# A nanobody against HspR: review of the interface

The starting design is a nanobody (VHH) that sits on a mostly helical surface of HspR, a putative heat shock protein from Actinomycetes. All structures and binding effects here are computed rather than measured, and may be mistaken.

Target sequence: MAERDSATPVYGIAVAAELADMNAASLRLLEQKGLLTPARSDGGTRRYSDDDVARLQRVARLRDEGMNIAGIGRVLALEDENAGLRGELEAERAESEALRQREAERG

Starting design: QLQLVESGGGLVQAGGSLRLSCTASGSVSIMGWFRQGPGKEREFVAVIDWKDGDSYYVDSVKGRFTISRDNAKNTLYLQMNSLKSEDTAVYYCAAVRGGGLGFDYWGKGTRVTVSS

Backbone model:
Amino acid sequence: MAERDSATPVYGIAVAAELADMNAASLRLLEQKGLLTPARSDGGTRRYSDDDVARLQRVARLRDEGMNIAGIGRVLALEDENAGLRGELEAERAESEALRQREAERG
Amino acid sequence: QLQLVESGGGLVQAGGSLRLSCTASGSVSIMGWFRQGPGKEREFVAVIDWKDGDSYYVDSVKGRFTISRDNAKNTLYLQMNSLKSEDTAVYYCAAVRGGGLGFDYWGKGTRVTVSS
Repeated sequence: MAERDSATPVYGIAVAAELADMNAASLRLLEQKGLLTPARSDGGTRRYSDDDVARLQRVARLRDEGMNIAGIGRVLALEDENAGLRGELEAERAESEALRQREAERG
Repeated sequence: QLQLVESGGGLVQAGGSLRLSCTASGSVSIMGWFRQGPGKEREFVAVIDWKDGDSYYVDSVKGRFTISRDNAKNTLYLQMNSLKSEDTAVYYCAAVRGGGLGFDYWGKGTRVTVSS
């Protein structure tokens, strides 16, 4: 098994909070506000990925810059939307290039 | 300089109720209650966002304890009902200022003893 990528949920809340340098209670409050959506195990236990920890660290950096929690939520939502759009664009570009390659091979 | 002053601790019989208060001397963004039982590490009890009142509780107190705040008095409350001997601890008020996420400000604590 495996390889583990950054999206694989592996950490419990205590470890995730420690890695993000915050109190677990603050982490749970941020989750309740929708800033983070961790995966759940079959037993319902929250599991956090390396991506989740990076997101929490991003929250901490934005707070250090003076941004309140509401503002951080809007920034993260816009960053998520931007990443999604870039992913869609990359996929369309790859499909177009593959088609051009097949047409060039026919000519 | 933020100061936190707890009150309301005492001796109470199991099944009883107690209300803790904590007055903050300045602005806060998140406040919470933590407790430390004899020979144990300090543990989270409840937290409240000062602006919107969203709250979160440790599972062992959910349904029995209620965290609340009074913005006009800058005072945090913890209503503790159906108390158990396991709730015996020193209860600490803690606060986050501004945009931080760590509880950097702590009161001296108030002792709660639940007798059987």

Numbering runs sequentially along each chain, without an antibody scheme. The binder's D49, D52 and D54 form salt bridges with target K33, while its F44 and V47 rest against target A25. Binder S55 and Y56 hydrogen-bond to target Q32 and R28, respectively. In the binder's CDR3 loop, L101 lies among target M22, S26, L30, A60 and R63, and F103 leans on target N23.

## The CDR3 loop

Replacing G with N at position 102 is predicted to be highly advantageous. The glycine has no lasting contact, whereas the asparagine hydrogen-bonds to the backbone of target D21 and N23 and lies against M22. Its amide probably anchors CDR3 to this target loop. Binder G98 also gains a backbone hydrogen bond to target R63. This variant becomes the parent, the design on which further replacements are made.

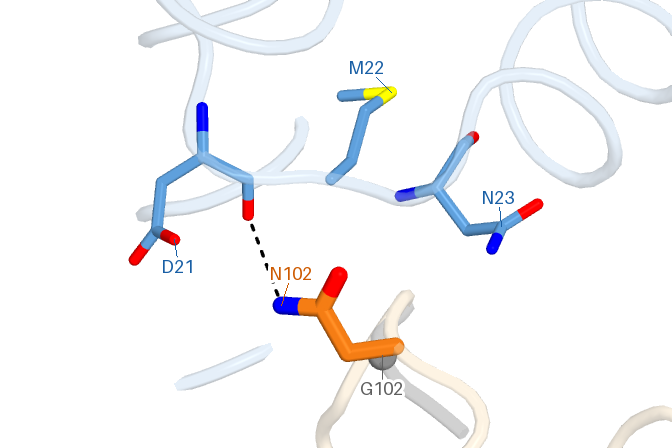
G to N at position 102, with the old side chain gray, the new one orange, and target D21, M22 and N23 blue. Only one of the repeated predictions is pictured each time, with dashes for its possible hydrogen bonds; some don't hold up in repeat predictions, and the text doesn't count them.

With G to W at position 98, G to Y at 99 and F to S at 103, predicted affinity falls sharply. W98 trades a backbone hydrogen bond to target R63 for contact with L29, L30 and R63, Y99 only grazes the target, and S103 loses target N23. The pose shifts and binder G100 and L101 lose backbone hydrogen bonds, perhaps because the added bulk displaces the loop. The parent is kept.

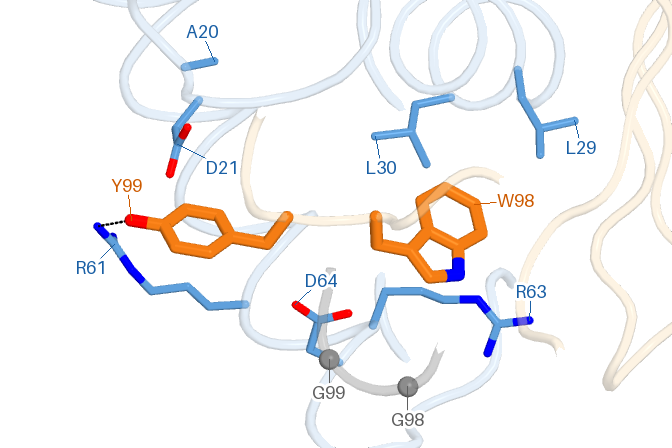
G to W at position 98 and G to Y at 99 near target L29, L30, R63 and D64, with the parent overlaid on the new pose.

A variant with G to S at position 99 and F to I at 103 is predicted to bind more weakly. Both positions keep similar contacts, but target R63 loses its contacts with binder G98, G100 and L101 and pairs with binder D49. The new salt bridge apparently does not make up for the loop's lost hold.

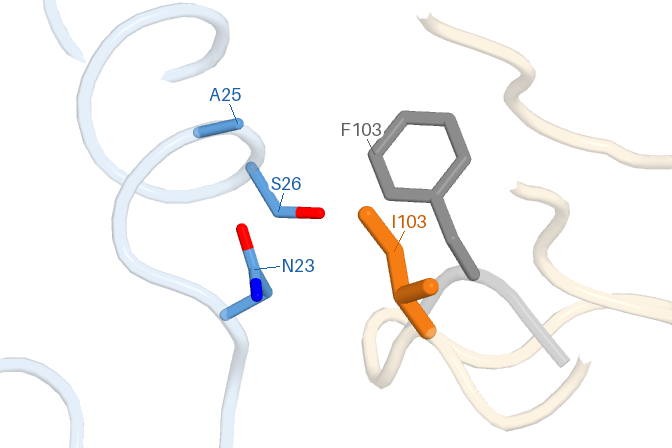
F to I at position 103, with target N23, A25 and S26.

Changing L to N at position 101 is predicted to be damaging. The asparagine hydrogen-bonds to the backbone of target A60 but gives up the leucine's contacts with M22, N23, S26 and R63. Neighbouring binder residues lose contacts too, suggesting that a small polar group suits this partly hydrophobic pocket poorly.

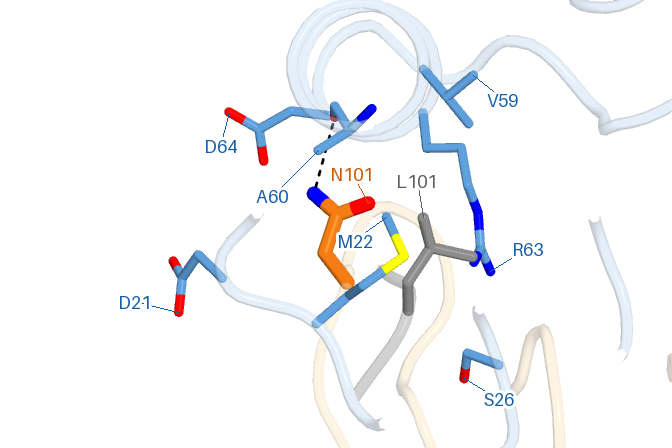
L to N at position 101, with target M22, S26, A60 and R63.

## The target helix from A25 to K33 and the adjoining pocket

Combining V to T at position 47 with Y to D at 56 decreases predicted affinity greatly. The tyrosine's hydrogen bond and packing with target R28 disappear, and in a shifted pose D56 meets target K33 while T47 settles against target L29. Losing the aromatic ring may let the binder slide, though the replacements are not tested separately.

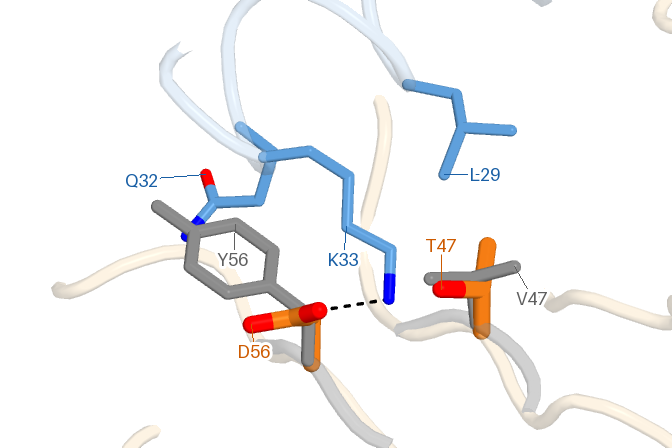
V to T at position 47 and Y to D at 56 near target L29, Q32 and K33, with the parent overlaid on the new pose.

The variant with L to I at position 101 is expected to be a much weaker binder. Isoleucine still reaches target M22 and A60, but loses the packing against S26 and R63 and the backbone hydrogen bond with N23. Branching close to the backbone probably spoils the fit, despite similar hydrophobicity.

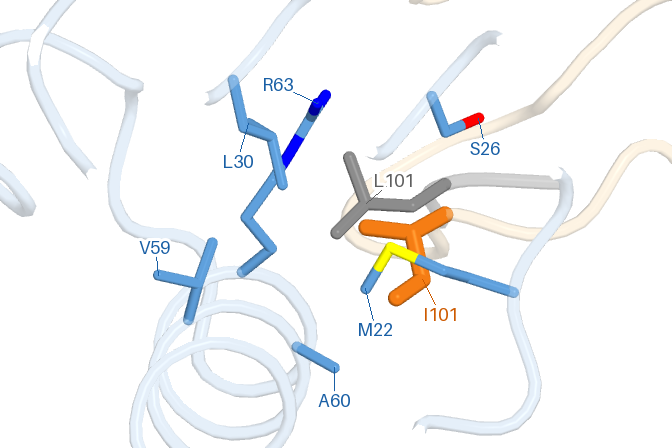
L to I at position 101, with target M22, S26, A60 and R63.

With S to D at position 29 and S to E at 55, predicted affinity rises. D29 turns a hydrogen bond with target R63 into a salt bridge, and E55 makes a backbone hydrogen bond to target Q32, which the parent's serine only brushes. Either could contribute, and both pass into the new parent.

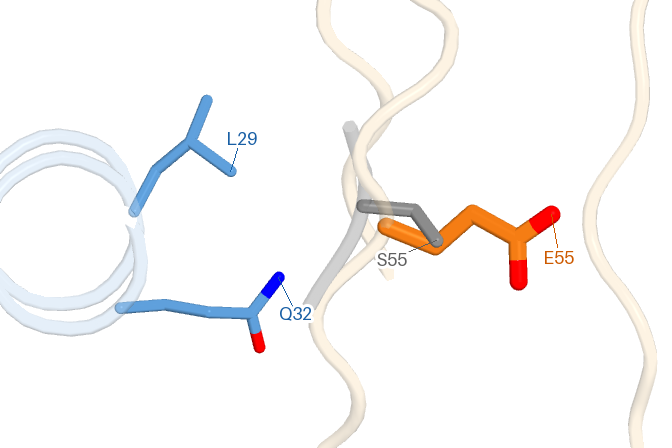
S to E at position 55, with target L29 and Q32.

Together, I to L at position 30, N to R at 102 and F to N at 103 are predicted to be severely damaging. In the parent, binder I30 contacts target L29 and I69, while N102 and F103 hold the target's D21 to N23 loop. The variant cannot be placed reliably, so loss of the N102 anchor is only a plausible explanation.

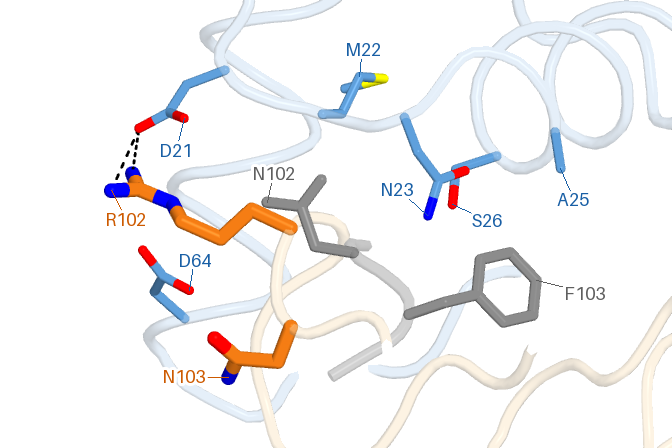
N to R at position 102 and F to N at 103, with target D21, M22 and N23.

## Around CDR2 and the base of CDR3

After D to Q at position 49, E to S at 55 and L to Y at 101, predicted affinity falls steeply. Q49 loses the salt bridge to target K33, while S55 keeps the bond to target Q32. Y101 retains the leucine's contacts and adds target L30, V59 and A60. The lost charge or a crowded pocket could be responsible.

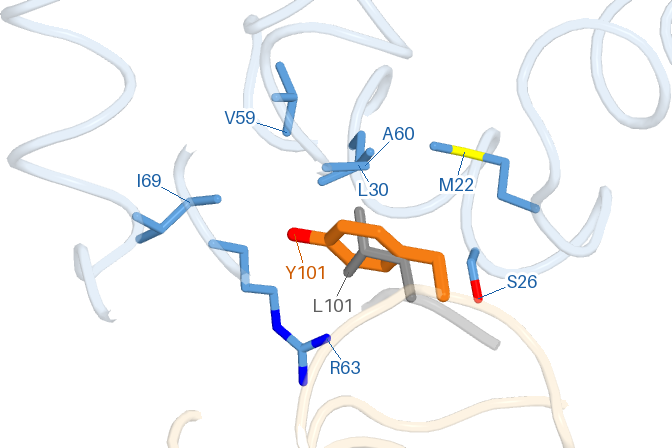
L to Y at position 101, with target M22, S26, L30, V59, A60 and R63.

A variant carrying V to P at position 47, D to G at 49 and D to A at 54 is predicted to bind far more weakly. It removes acidic partners of target K33 and the valine beside target A25, and no dependable pose emerges. Lost charge pairing may matter, as may distortion of the binder's strand by proline.

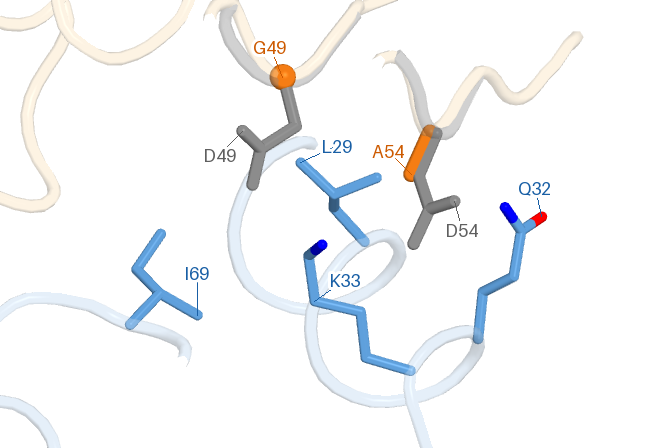
D to G at position 49 and D to A at 54, overlaid on the parent's pose near target L29, Q32 and K33.

On its own, E to S at position 55 is predicted to be tolerated. The bond to target Q32 fades, and binder Y56 switches its hydrogen bond from target R28 to R46. The glutamate appears dispensable, although it stays in the parent.

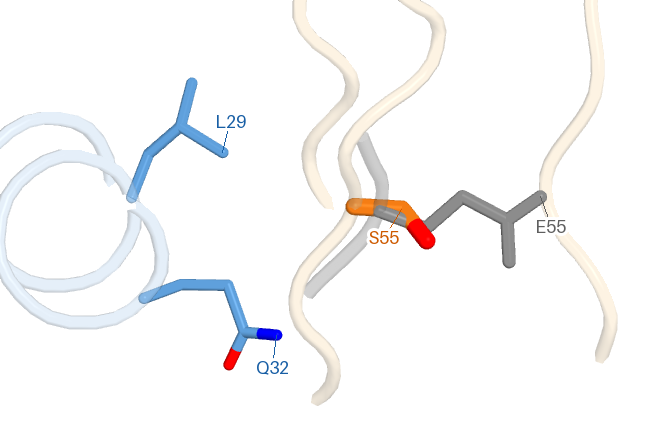
E to S at position 55, with target L29 and Q32.

Replacing R with G at position 97 leaves predicted affinity essentially unchanged. Neither residue engages the target consistently, which probably explains the indifference, though binder D29 gains some packing against target R63. The parent keeps its arginine.

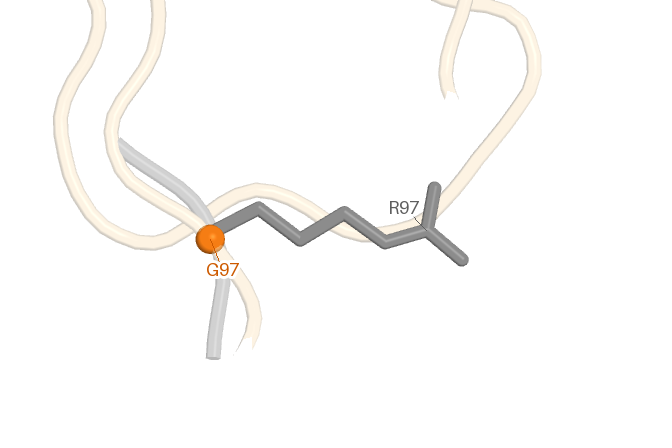
R to G at position 97, with no target residue near enough to draw.

Pairing D to E at position 49 with G to D at 99 is expected to give a far weaker binder. In the parent, D49 pairs with target K33 and G99 skims target R63 and D64. The variant's placement is uncertain, but the longer glutamate might fit poorly, or D99 might repel target D64.

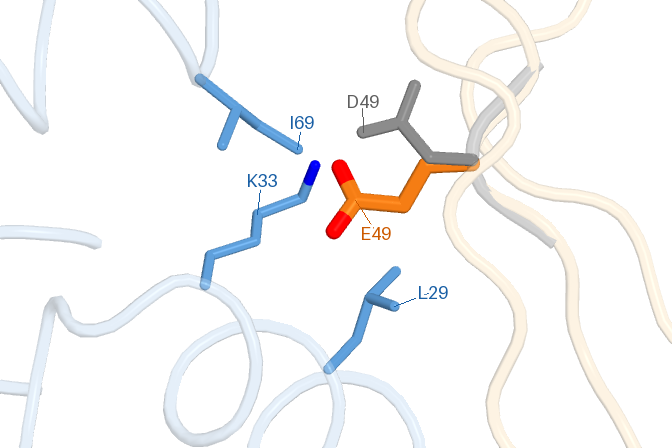
D to E at position 49, overlaid on the parent's pose near target L29, K33 and I69.

Changing K to S at position 51 is predicted to be neutral. The lysine only brushes target N68 and the serine has no regular partner, so little seems at stake. The replacement is not carried forward.

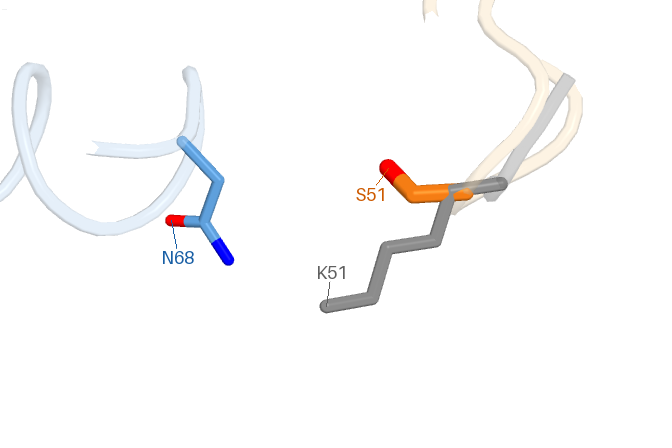
K to S at position 51, with target N68.

With D to Q at position 49 and V to W at 96, predicted affinity decreases drastically. Glutamine cannot form the aspartate's salt bridge with target K33, and tryptophan adds bulk where valine lies at the edge of target S26 and R63. Without a trustworthy pose, the cause remains open.

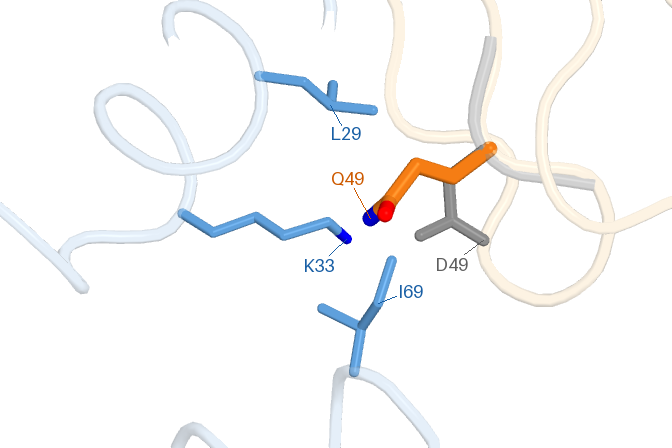
D to Q at position 49, overlaid on the parent's pose near target L29, K33 and I69.

## The contacts with target R63, D64 and Q32

Replacing G with I at position 100 is predicted to be very damaging. The glycine's backbone hydrogen bond to target R63 is lost, and the isoleucine makes only glancing contact with target D21. The loop probably needs a backbone shape that glycine adopts easily and a branched residue resists.

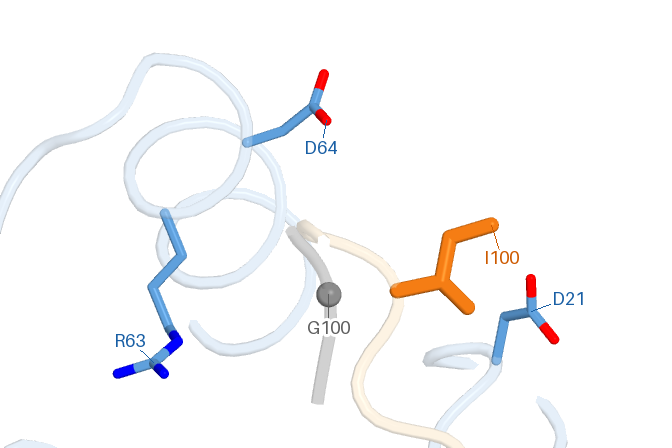
G to I at position 100, with target D21, R63 and D64.

The variant with D to S at position 29, R to G at 97 and G to R at 99 is predicted to bind more tightly, and becomes the parent. S29 returns from a salt bridge to a hydrogen bond with target R63, and G97 gains a backbone hydrogen bond to the same residue. Where glycine hardly reached, R99 lies against target D64 and hydrogen-bonds to its backbone. Arginine plausibly suits this acidic helix end, but its contribution is not isolated.

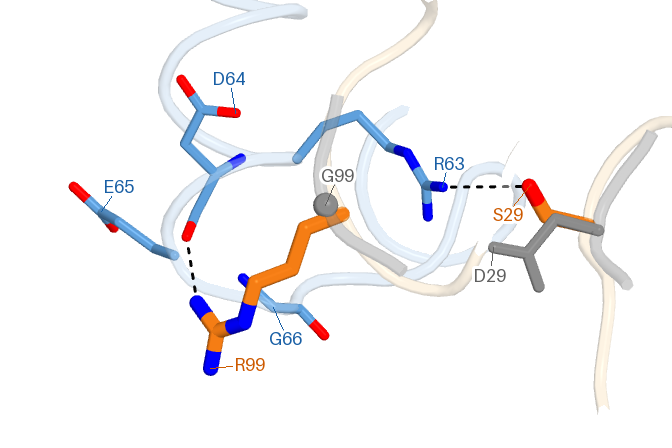
G to R at position 99 and D to S at 29, with target R63, D64, E65 and G66.

With E to R at position 55, predicted affinity holds steady, and the parent is retained. The backbone hydrogen bond to target Q32 survives the charge reversal, again suggesting that this side chain matters little.

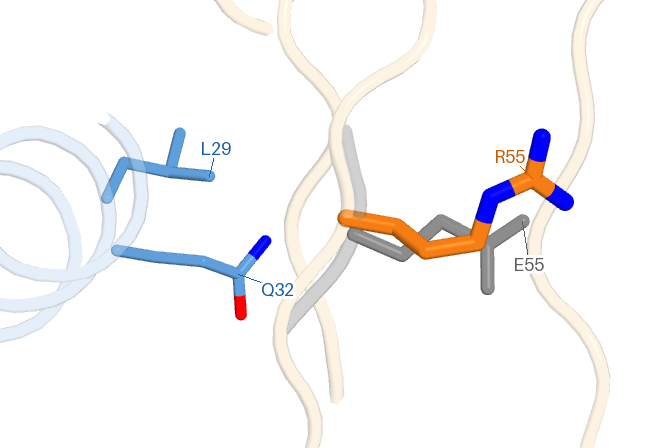
E to R at position 55, with target L29 and Q32.

## The whole interface

The best design carries S to E at position 55, R to G at 97, G to R at 99 and G to N at 102. It is expected to be a much stronger binder than the starting design, and its interface is modelled with confidence.

Final design: QLQLVESGGGLVQAGGSLRLSCTASGSVSIMGWFRQGPGKEREFVAVIDWKDGDEYYVDSVKGRFTISRDNAKNTLYLQMNSLKSEDTAVYYCAAVGGRGLNFDYWGKGTRVTVSS

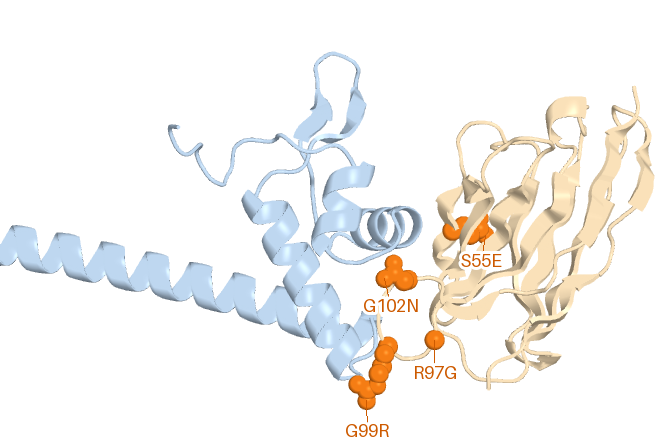
The final complex, with the target pale blue, the binder pale orange and the side chains that differ from the start as orange spheres.

The predictions favor a CDR3 with glycine at position 100, leucine at 101 and asparagine at 102. These supply a backbone that reaches target R63, a hydrophobic side chain shaped for the pocket beside target M22 and S26, and an amide that bonds to the target's D21 to N23 loop. Binder G97 and R99 are favored in combination with S29, all facing target R63 or D64.

Along the target helix, the predictions favor keeping the binder's aspartates at 49, 52 and 54 around target K33 and its tyrosine at 56 against target R28. That evidence is less direct, since D52 is never varied and the others change only in combinations. Binder positions 51 and 55 look permissive. The changes to avoid are isoleucine at 100, isoleucine or asparagine at 101 and, more tentatively, replacing D49 or F103 or adding large aromatic residues to CDR3.